# Tuning an antibody Fv against a Hymenobacter CAP domain-containing protein

Target (residues cited without a prefix): MKFLPLLVLVLFSTLTQASAPALTATRAAWTDVRATSTLLQQLNSYRRRSGLPPLVLSETACRAARLQAAYNLTHHTHGHYHPQYATPRERLMAVGHHFEKASGFVSYGFENCVRFRGMRAKDLRSIEEQILRAYQQSPKHNAALLDPNPTKVGIATLYDGDELQNSIVFCI

Starting binder (heavy chain HC and light chain LC, each numbered sequentially): VH: EVQLQQSGTVLARPGASVKMSCEASGYNLTSNKMHWVKQRPGQGLEWIGAIDLSDGRTSYIQKFKGKAKLTAVTSTTSVYMELSSLTNEDSAVYYCTLYVEELDQGYWGQGTLVTVSA VL: EIVLTQSPVTLSVTPGDSVSLSCRASRDVPVFLHWFQQTSHESPRLLIKYISELDSGIPSRFSGSGSGTDFTLSINSVETEDFGMYFCQQTLGSAYTFGGGTKLEIK

All structures and binding changes here are computed predictions, not measurements.

## Variant 1

If you tried HC E101K + LC T91W + LC G93W, what would you anticipate for binding?

Prediction: A large decline, with no reliable pose. In the reference, HC E101 in CDR-H3 lies against E59 and C62, while LC T91 and LC G93 in CDR-L3 make backbone hydrogen bonds with R63 and A94. Two tryptophans may overcrowd that close approach. The starting design remains the reference.

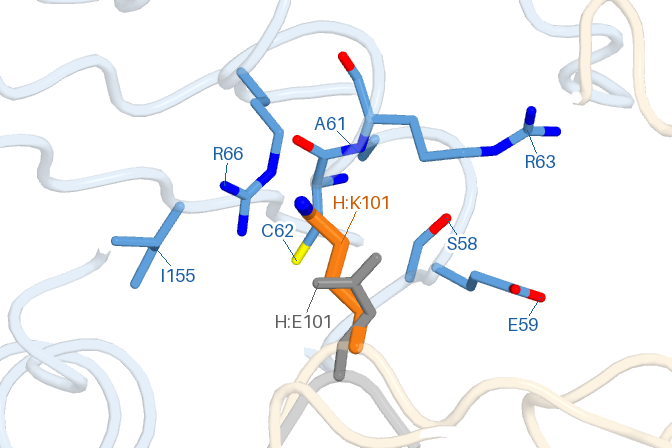
HC E101K overlaid on the earlier pose near E59, C62 and R63, with the old side chain gray, the new one orange and target residues blue. In every panel, a dashed line is a polar contact in that particular model; some don't hold up in repeat predictions, and the text doesn't count them.

## Variant 2

In what direction, if any, would HC K33Y + LC G93D move binding?

Prediction: Sharply downward, with no dependable pose. Tyrosine removes a CDR-H1 positive charge near R63, which looks helpful, so suspicion falls on replacing the glycine beside A94. Neither change is tested alone.

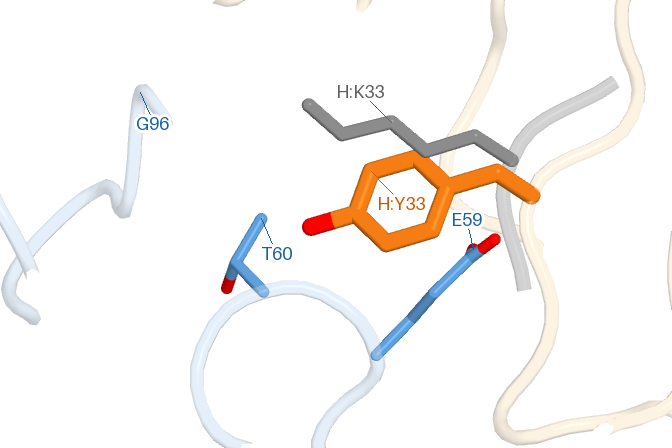
HC K33Y with target E59, T60 and G96.

## Variant 3

Imagine the reference with LC P30Q + LC S52L + LC S94N. How would its affinity compare?

Prediction: Higher. In CDR-L1, LC Q30 keeps proline's contact with Y85, and its amide adds hydrogen bonds to H82 and Q84. The serines contributed little contact, whereas LC L52 in CDR-L2 rests on A28, A29 and W30, and LC N94 in CDR-L3 reaches G96. Any of these could contribute, and all carry forward in the new reference.

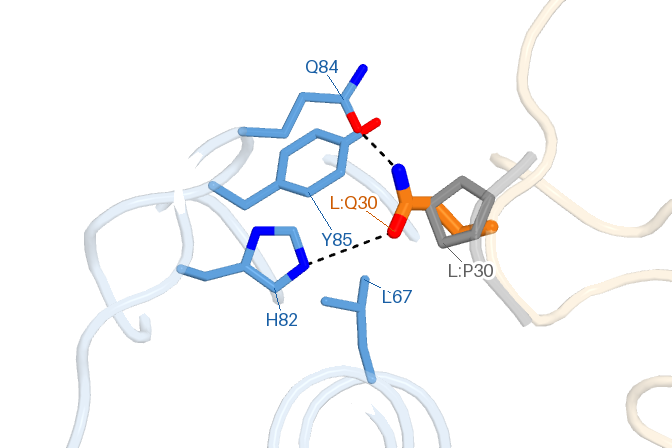
LC P30Q with target H82, Q84 and Y85.

## Variant 4

What would you expect for binding from HC K33T + LC E53R?

Prediction: A decline. The pose moves, and HC T33 gains a hydrogen bond to E59. In CDR-L2, LC R53 pairs with D32 but sits near positive R34, giving up glutamate's salt bridge to R66 and hydrogen bond to W30. The new bonds apparently fail to cover the losses, and the reference stands.

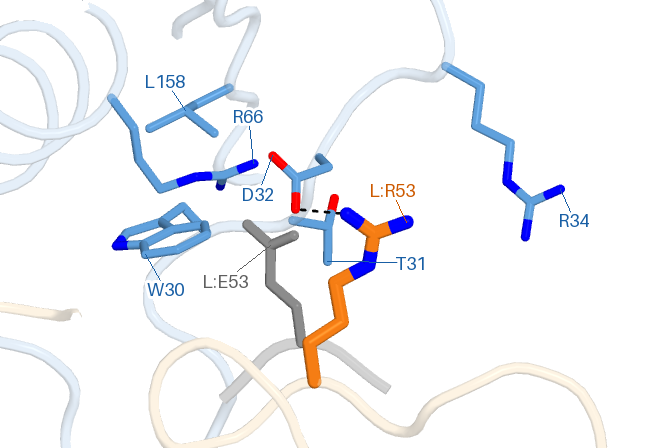
LC E53R with target W30, D32, R34 and R66.

## Variant 5

Which way, if at all, would LC R27Y + LC Y96W move binding?

Prediction: Upward. Arginine had no stable contact, but LC Y27 in CDR-L1 hydrogen-bonds to Q84 and Y85, plausibly offsetting the bond to R63 lost with LC Y96. The binder also resettles, so that HC E101 replaces LC E53 as the partner of R66. This becomes the reference.

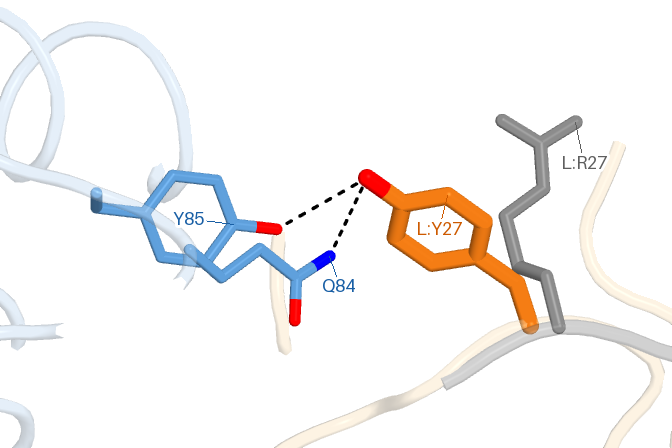
LC R27Y with target Q84 and Y85, the old binder overlaid on the new pose.

## Variant 6

How would affinity compare in a version differing only by LC T91P + LC G93S?

Prediction: Much lower. LC P91 retains the backbone hydrogen bond to R63, but LC S93 loses the one glycine made, and LC F32 leaves V95. This turn may need glycine's conformational freedom, though proline could also distort it.

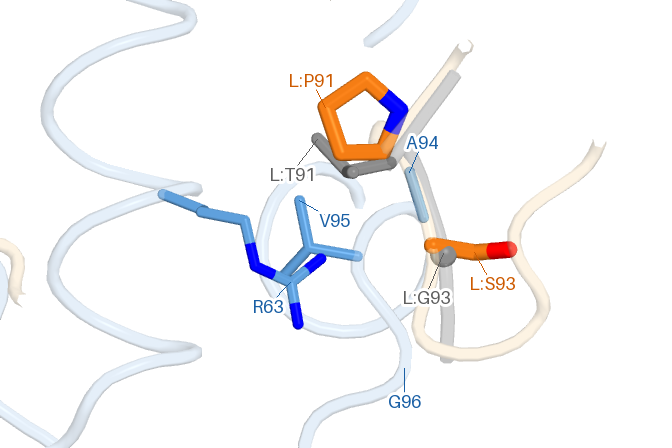
LC G93S + LC T91P with target R63, A94 and V95.

## Variant 7

If you tried HC Y27D + LC F32Y, how would binding fare?

Prediction: A steep decline, without a trustworthy pose. HC Y27 only grazes S37, whereas LC F32 in CDR-L1 nestles against R63, L67 and V95. An added hydroxyl may fit poorly in that largely nonpolar spot, or aspartate may unsettle CDR-H1.

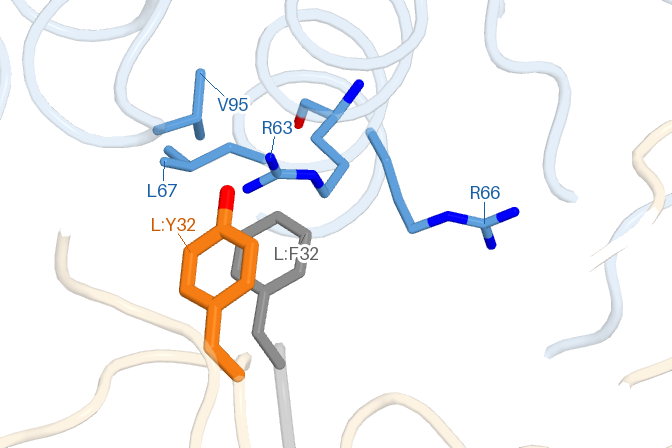
LC F32Y overlaid on the earlier pose near target R63, R66, L67 and V95.

## Variant 8

Where would HC E101G + LC Q30E take binding?

Prediction: Downward. Glycine gives up the contact with C62 and the salt bridge to R66, though LC E53 recovers the latter. LC E30 holds H82 and Y85 but loses L67 and the bond to Q84, perhaps because a carboxylate cannot donate hydrogen bonds as an amide does.

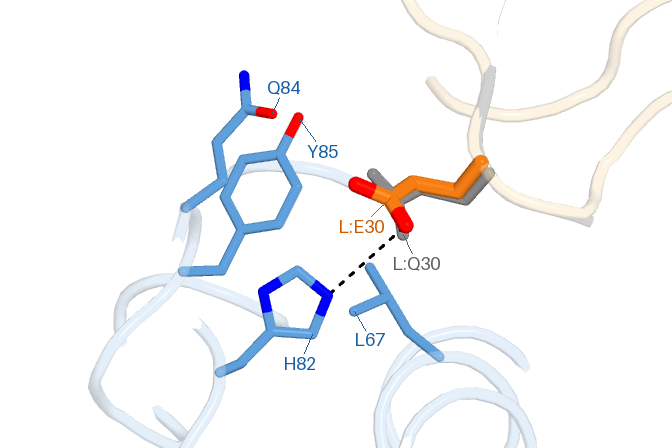
LC Q30E with target L67, H82, Q84 and Y85.

## Variant 9

Picture the reference with HC D104E + LC G93E. How would its affinity compare?

Prediction: Far lower. HC D104 in CDR-H3 touches D32 and R34 and pairs with R66, while the longer glutamate merely brushes D32. LC E93 loses the backbone bond to R63. Both losses could matter, and keeping the charge at HC 104 does not keep its contacts.

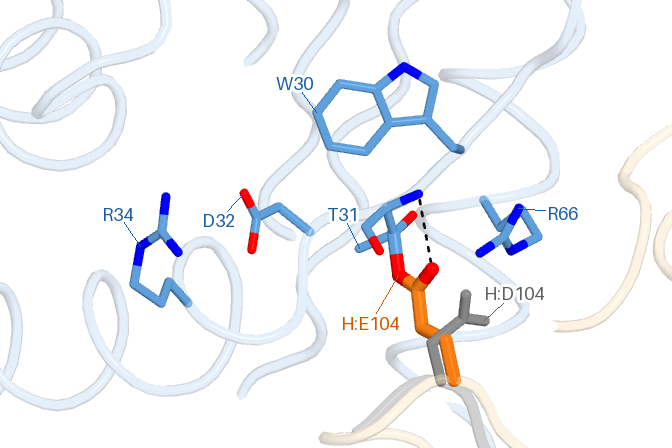
HC D104E with target D32, R34 and R66.

## Variant 10

What would you anticipate for binding with HC E101W + LC E53H?

Prediction: A decline. HC W101 spreads over T36, C62, R63 and R66 and hydrogen-bonds to the I155 backbone. LC H53 keeps T31 and bonds to the W30 backbone. These gains do not explain the result, though removing two acids beside R66, and the salt bridge from HC E101, might.

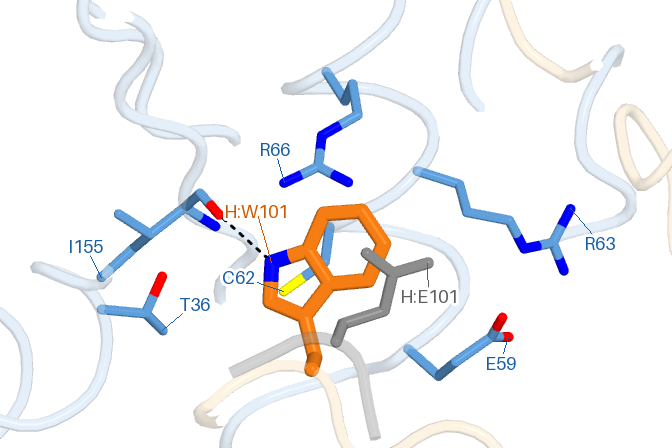
HC E101W with target T36, C62, R63, R66 and I155.

## Variant 11

In what direction, if any, would HC E101Q + LC F32S + LC Y50F move binding?

Prediction: Far downward, with no credible pose. Serine removes the ring lying on R63, L67 and V95, a likely cost. Glutamine also cannot form a salt bridge with R66, and LC F50 in CDR-L2 drops a hydroxyl near W30 and R66, so the cause is unresolved.

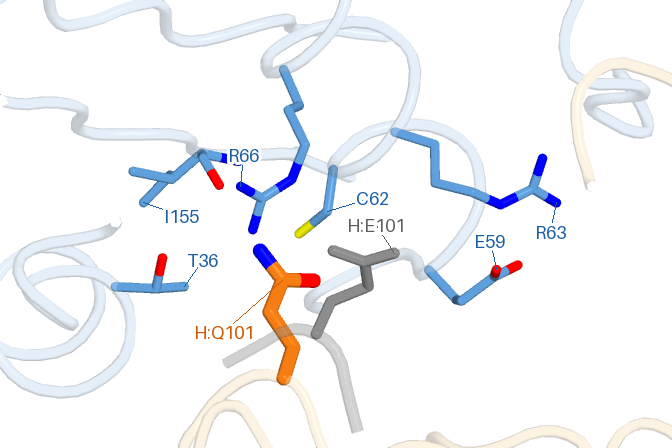
HC E101Q overlaid on the earlier pose near target E59, C62 and R66.

## Variant 12

How would a version with HC E101H + LC Y27R + LC Q30P compare in affinity?

Prediction: Roughly unchanged. LC R27 still bonds to Y85 and LC P30 touches L67 and Y85, but the bonds to H82 and Q84 disappear. HC H101 keeps C62 and loses the R66 salt bridge while removing an acid beside E59, which now pairs with HC K33. Gains and losses may cancel, and the reference stays.

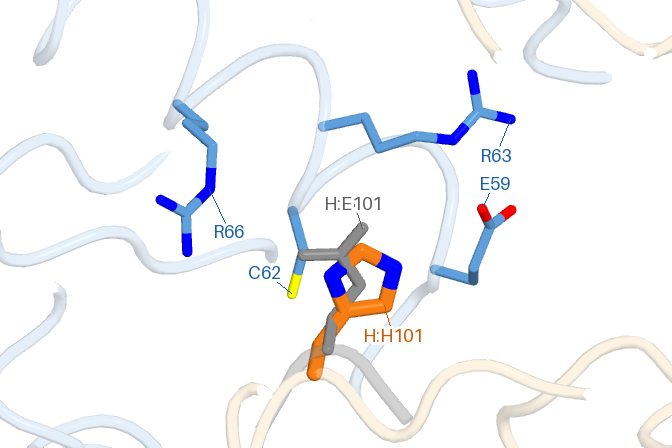
HC E101H with target E59, C62, R63 and R66.

## Variant 13

If you tried HC S31R + LC Y27V + LC E53H, what would you expect for binding?

Prediction: A large decline. The pose shifts, with HC R31 in CDR-H1 reaching V56 and L57, and LC H53 bonding to the W30 backbone. However, valine at LC 27 cannot supply tyrosine's hydrogen bonds to Q84 and Y85, and HC D104 loses R66. These losses probably dominate.

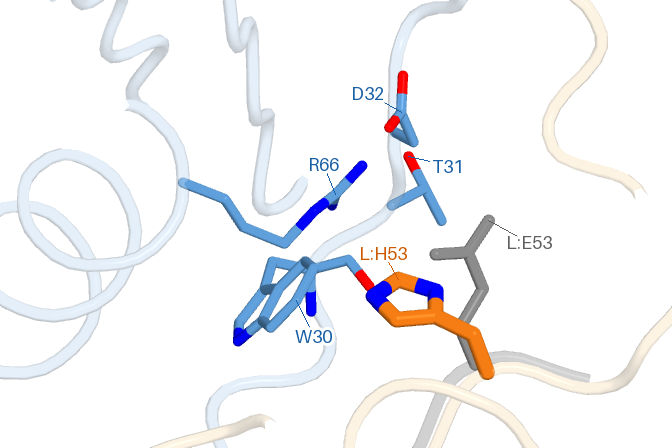
LC E53H with target W30, T31, D32 and R66.

## Variant 14

Which way, if any, would HC L103Y + LC T91Y move binding?

Prediction: Downward. HC Y103 in CDR-H3 and LC Y91 keep their backbone bonds to R34 and R63 respectively, and LC Y91 also leans on R63. The bulk may displace neighbors, since HC E102 loses T36, HC D104 loses R34 and LC Y27 loses Q84.

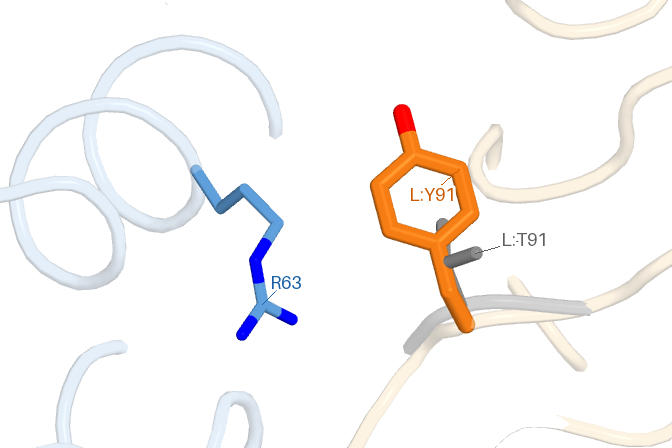
LC T91Y with target R63.

## Variant 15

Imagine the reference carrying HC R57H + LC Q30V. How would its affinity compare?

Prediction: Much lower. HC H57 in CDR-H2 touches H98 as arginine did. LC V30 keeps Y85 but loses L67, H82 and Q84, and the pose moves, breaking CDR-H3 contacts with R34, T36 and R66. Variant 12 tolerated losing the H82 and Q84 bonds, so that alone is an incomplete explanation.

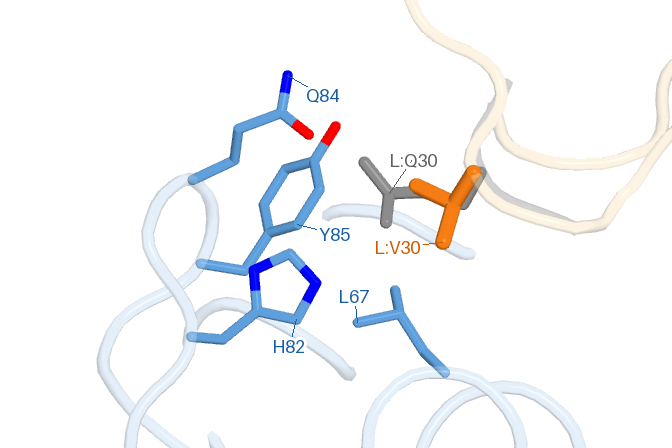
LC Q30V with target L67, H82, Q84 and Y85.

## Variant 16

What outcome for binding would you anticipate from HC E101V + HC G106L?

Prediction: An improvement. HC V101 fits against L57, E59 and C62, replacing an acid beside E59 with a compact nonpolar group. LC E53 takes over the R66 salt bridge, and HC Y99 meets E59, although HC L103 loses its bond to R34. HC L106 in CDR-H3, like the glycine before it, makes no lasting target contact, but it could shape the loop. Both changes are kept.

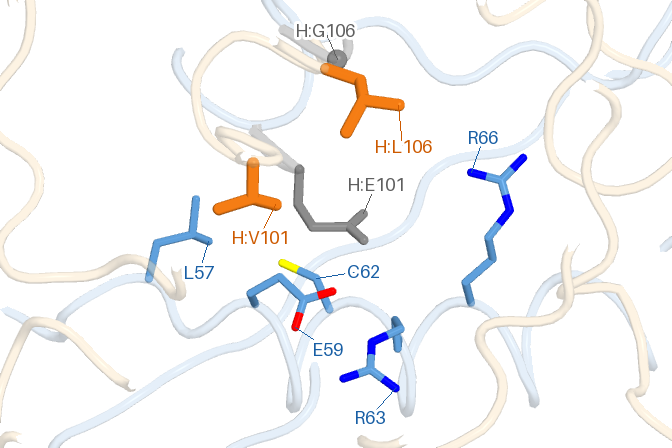
HC E101V + HC G106L with target L57, E59, C62 and R66.

## What this target wants

Variant 16 is the best design, with a confidently modelled interface and far stronger predicted binding than the start.

Final sequence: VH: EVQLQQSGTVLARPGASVKMSCEASGYNLTSNKMHWVKQRPGQGLEWIGAIDLSDGRTSYIQKFKGKAKLTAVTSTTSVYMELSSLTNEDSAVYYCTLYVVELDQLYWGQGTLVTVSA VL: EIVLTQSPVTLSVTPGDSVSLSCRASYDVQVFLHWFQQTSHESPRLLIKYILELDSGIPSRFSGSGSGTDFTLSINSVETEDFGMYFCQQTLGNAWTFGGGTKLEIK

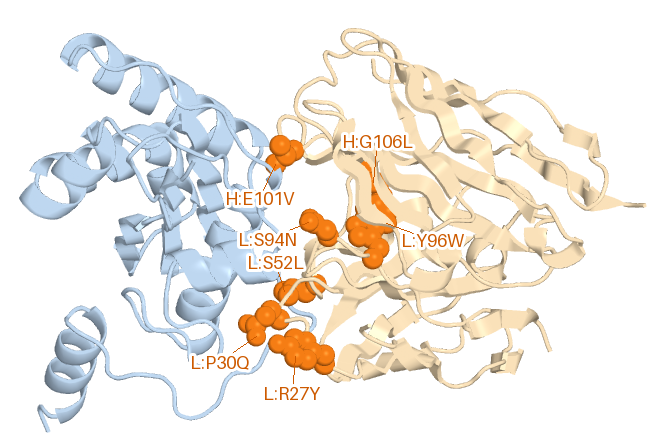
The final complex, with the target pale blue, the binder pale orange and side chains that differ from the start as orange spheres.

The predictions favor a light chain that grips R63, R66 and L67. LC F32 lies against all three, and the backbone of LC 91–93 hydrogen-bonds to R63. R66 is covered by LC V31 and LC Y50 and paired with acidic LC E53.

Around this core, they favor hydrogen-bonding side chains: LC Y27 for Y85, LC Q30 for H82 and Q84, and LC N94 for the G96 backbone. Nonpolar LC I51 and LC L52 meet L23. On the heavy chain, a compact nonpolar residue at HC 101 appears to suit L57, E59 and C62, while HC R57 rests on H98.

They discourage replacing LC G93, LC F32 or LC E53, putting rings at LC 91, and using valine at LC 27 or LC 30. Because every variant combines changes, these preferences remain inferences.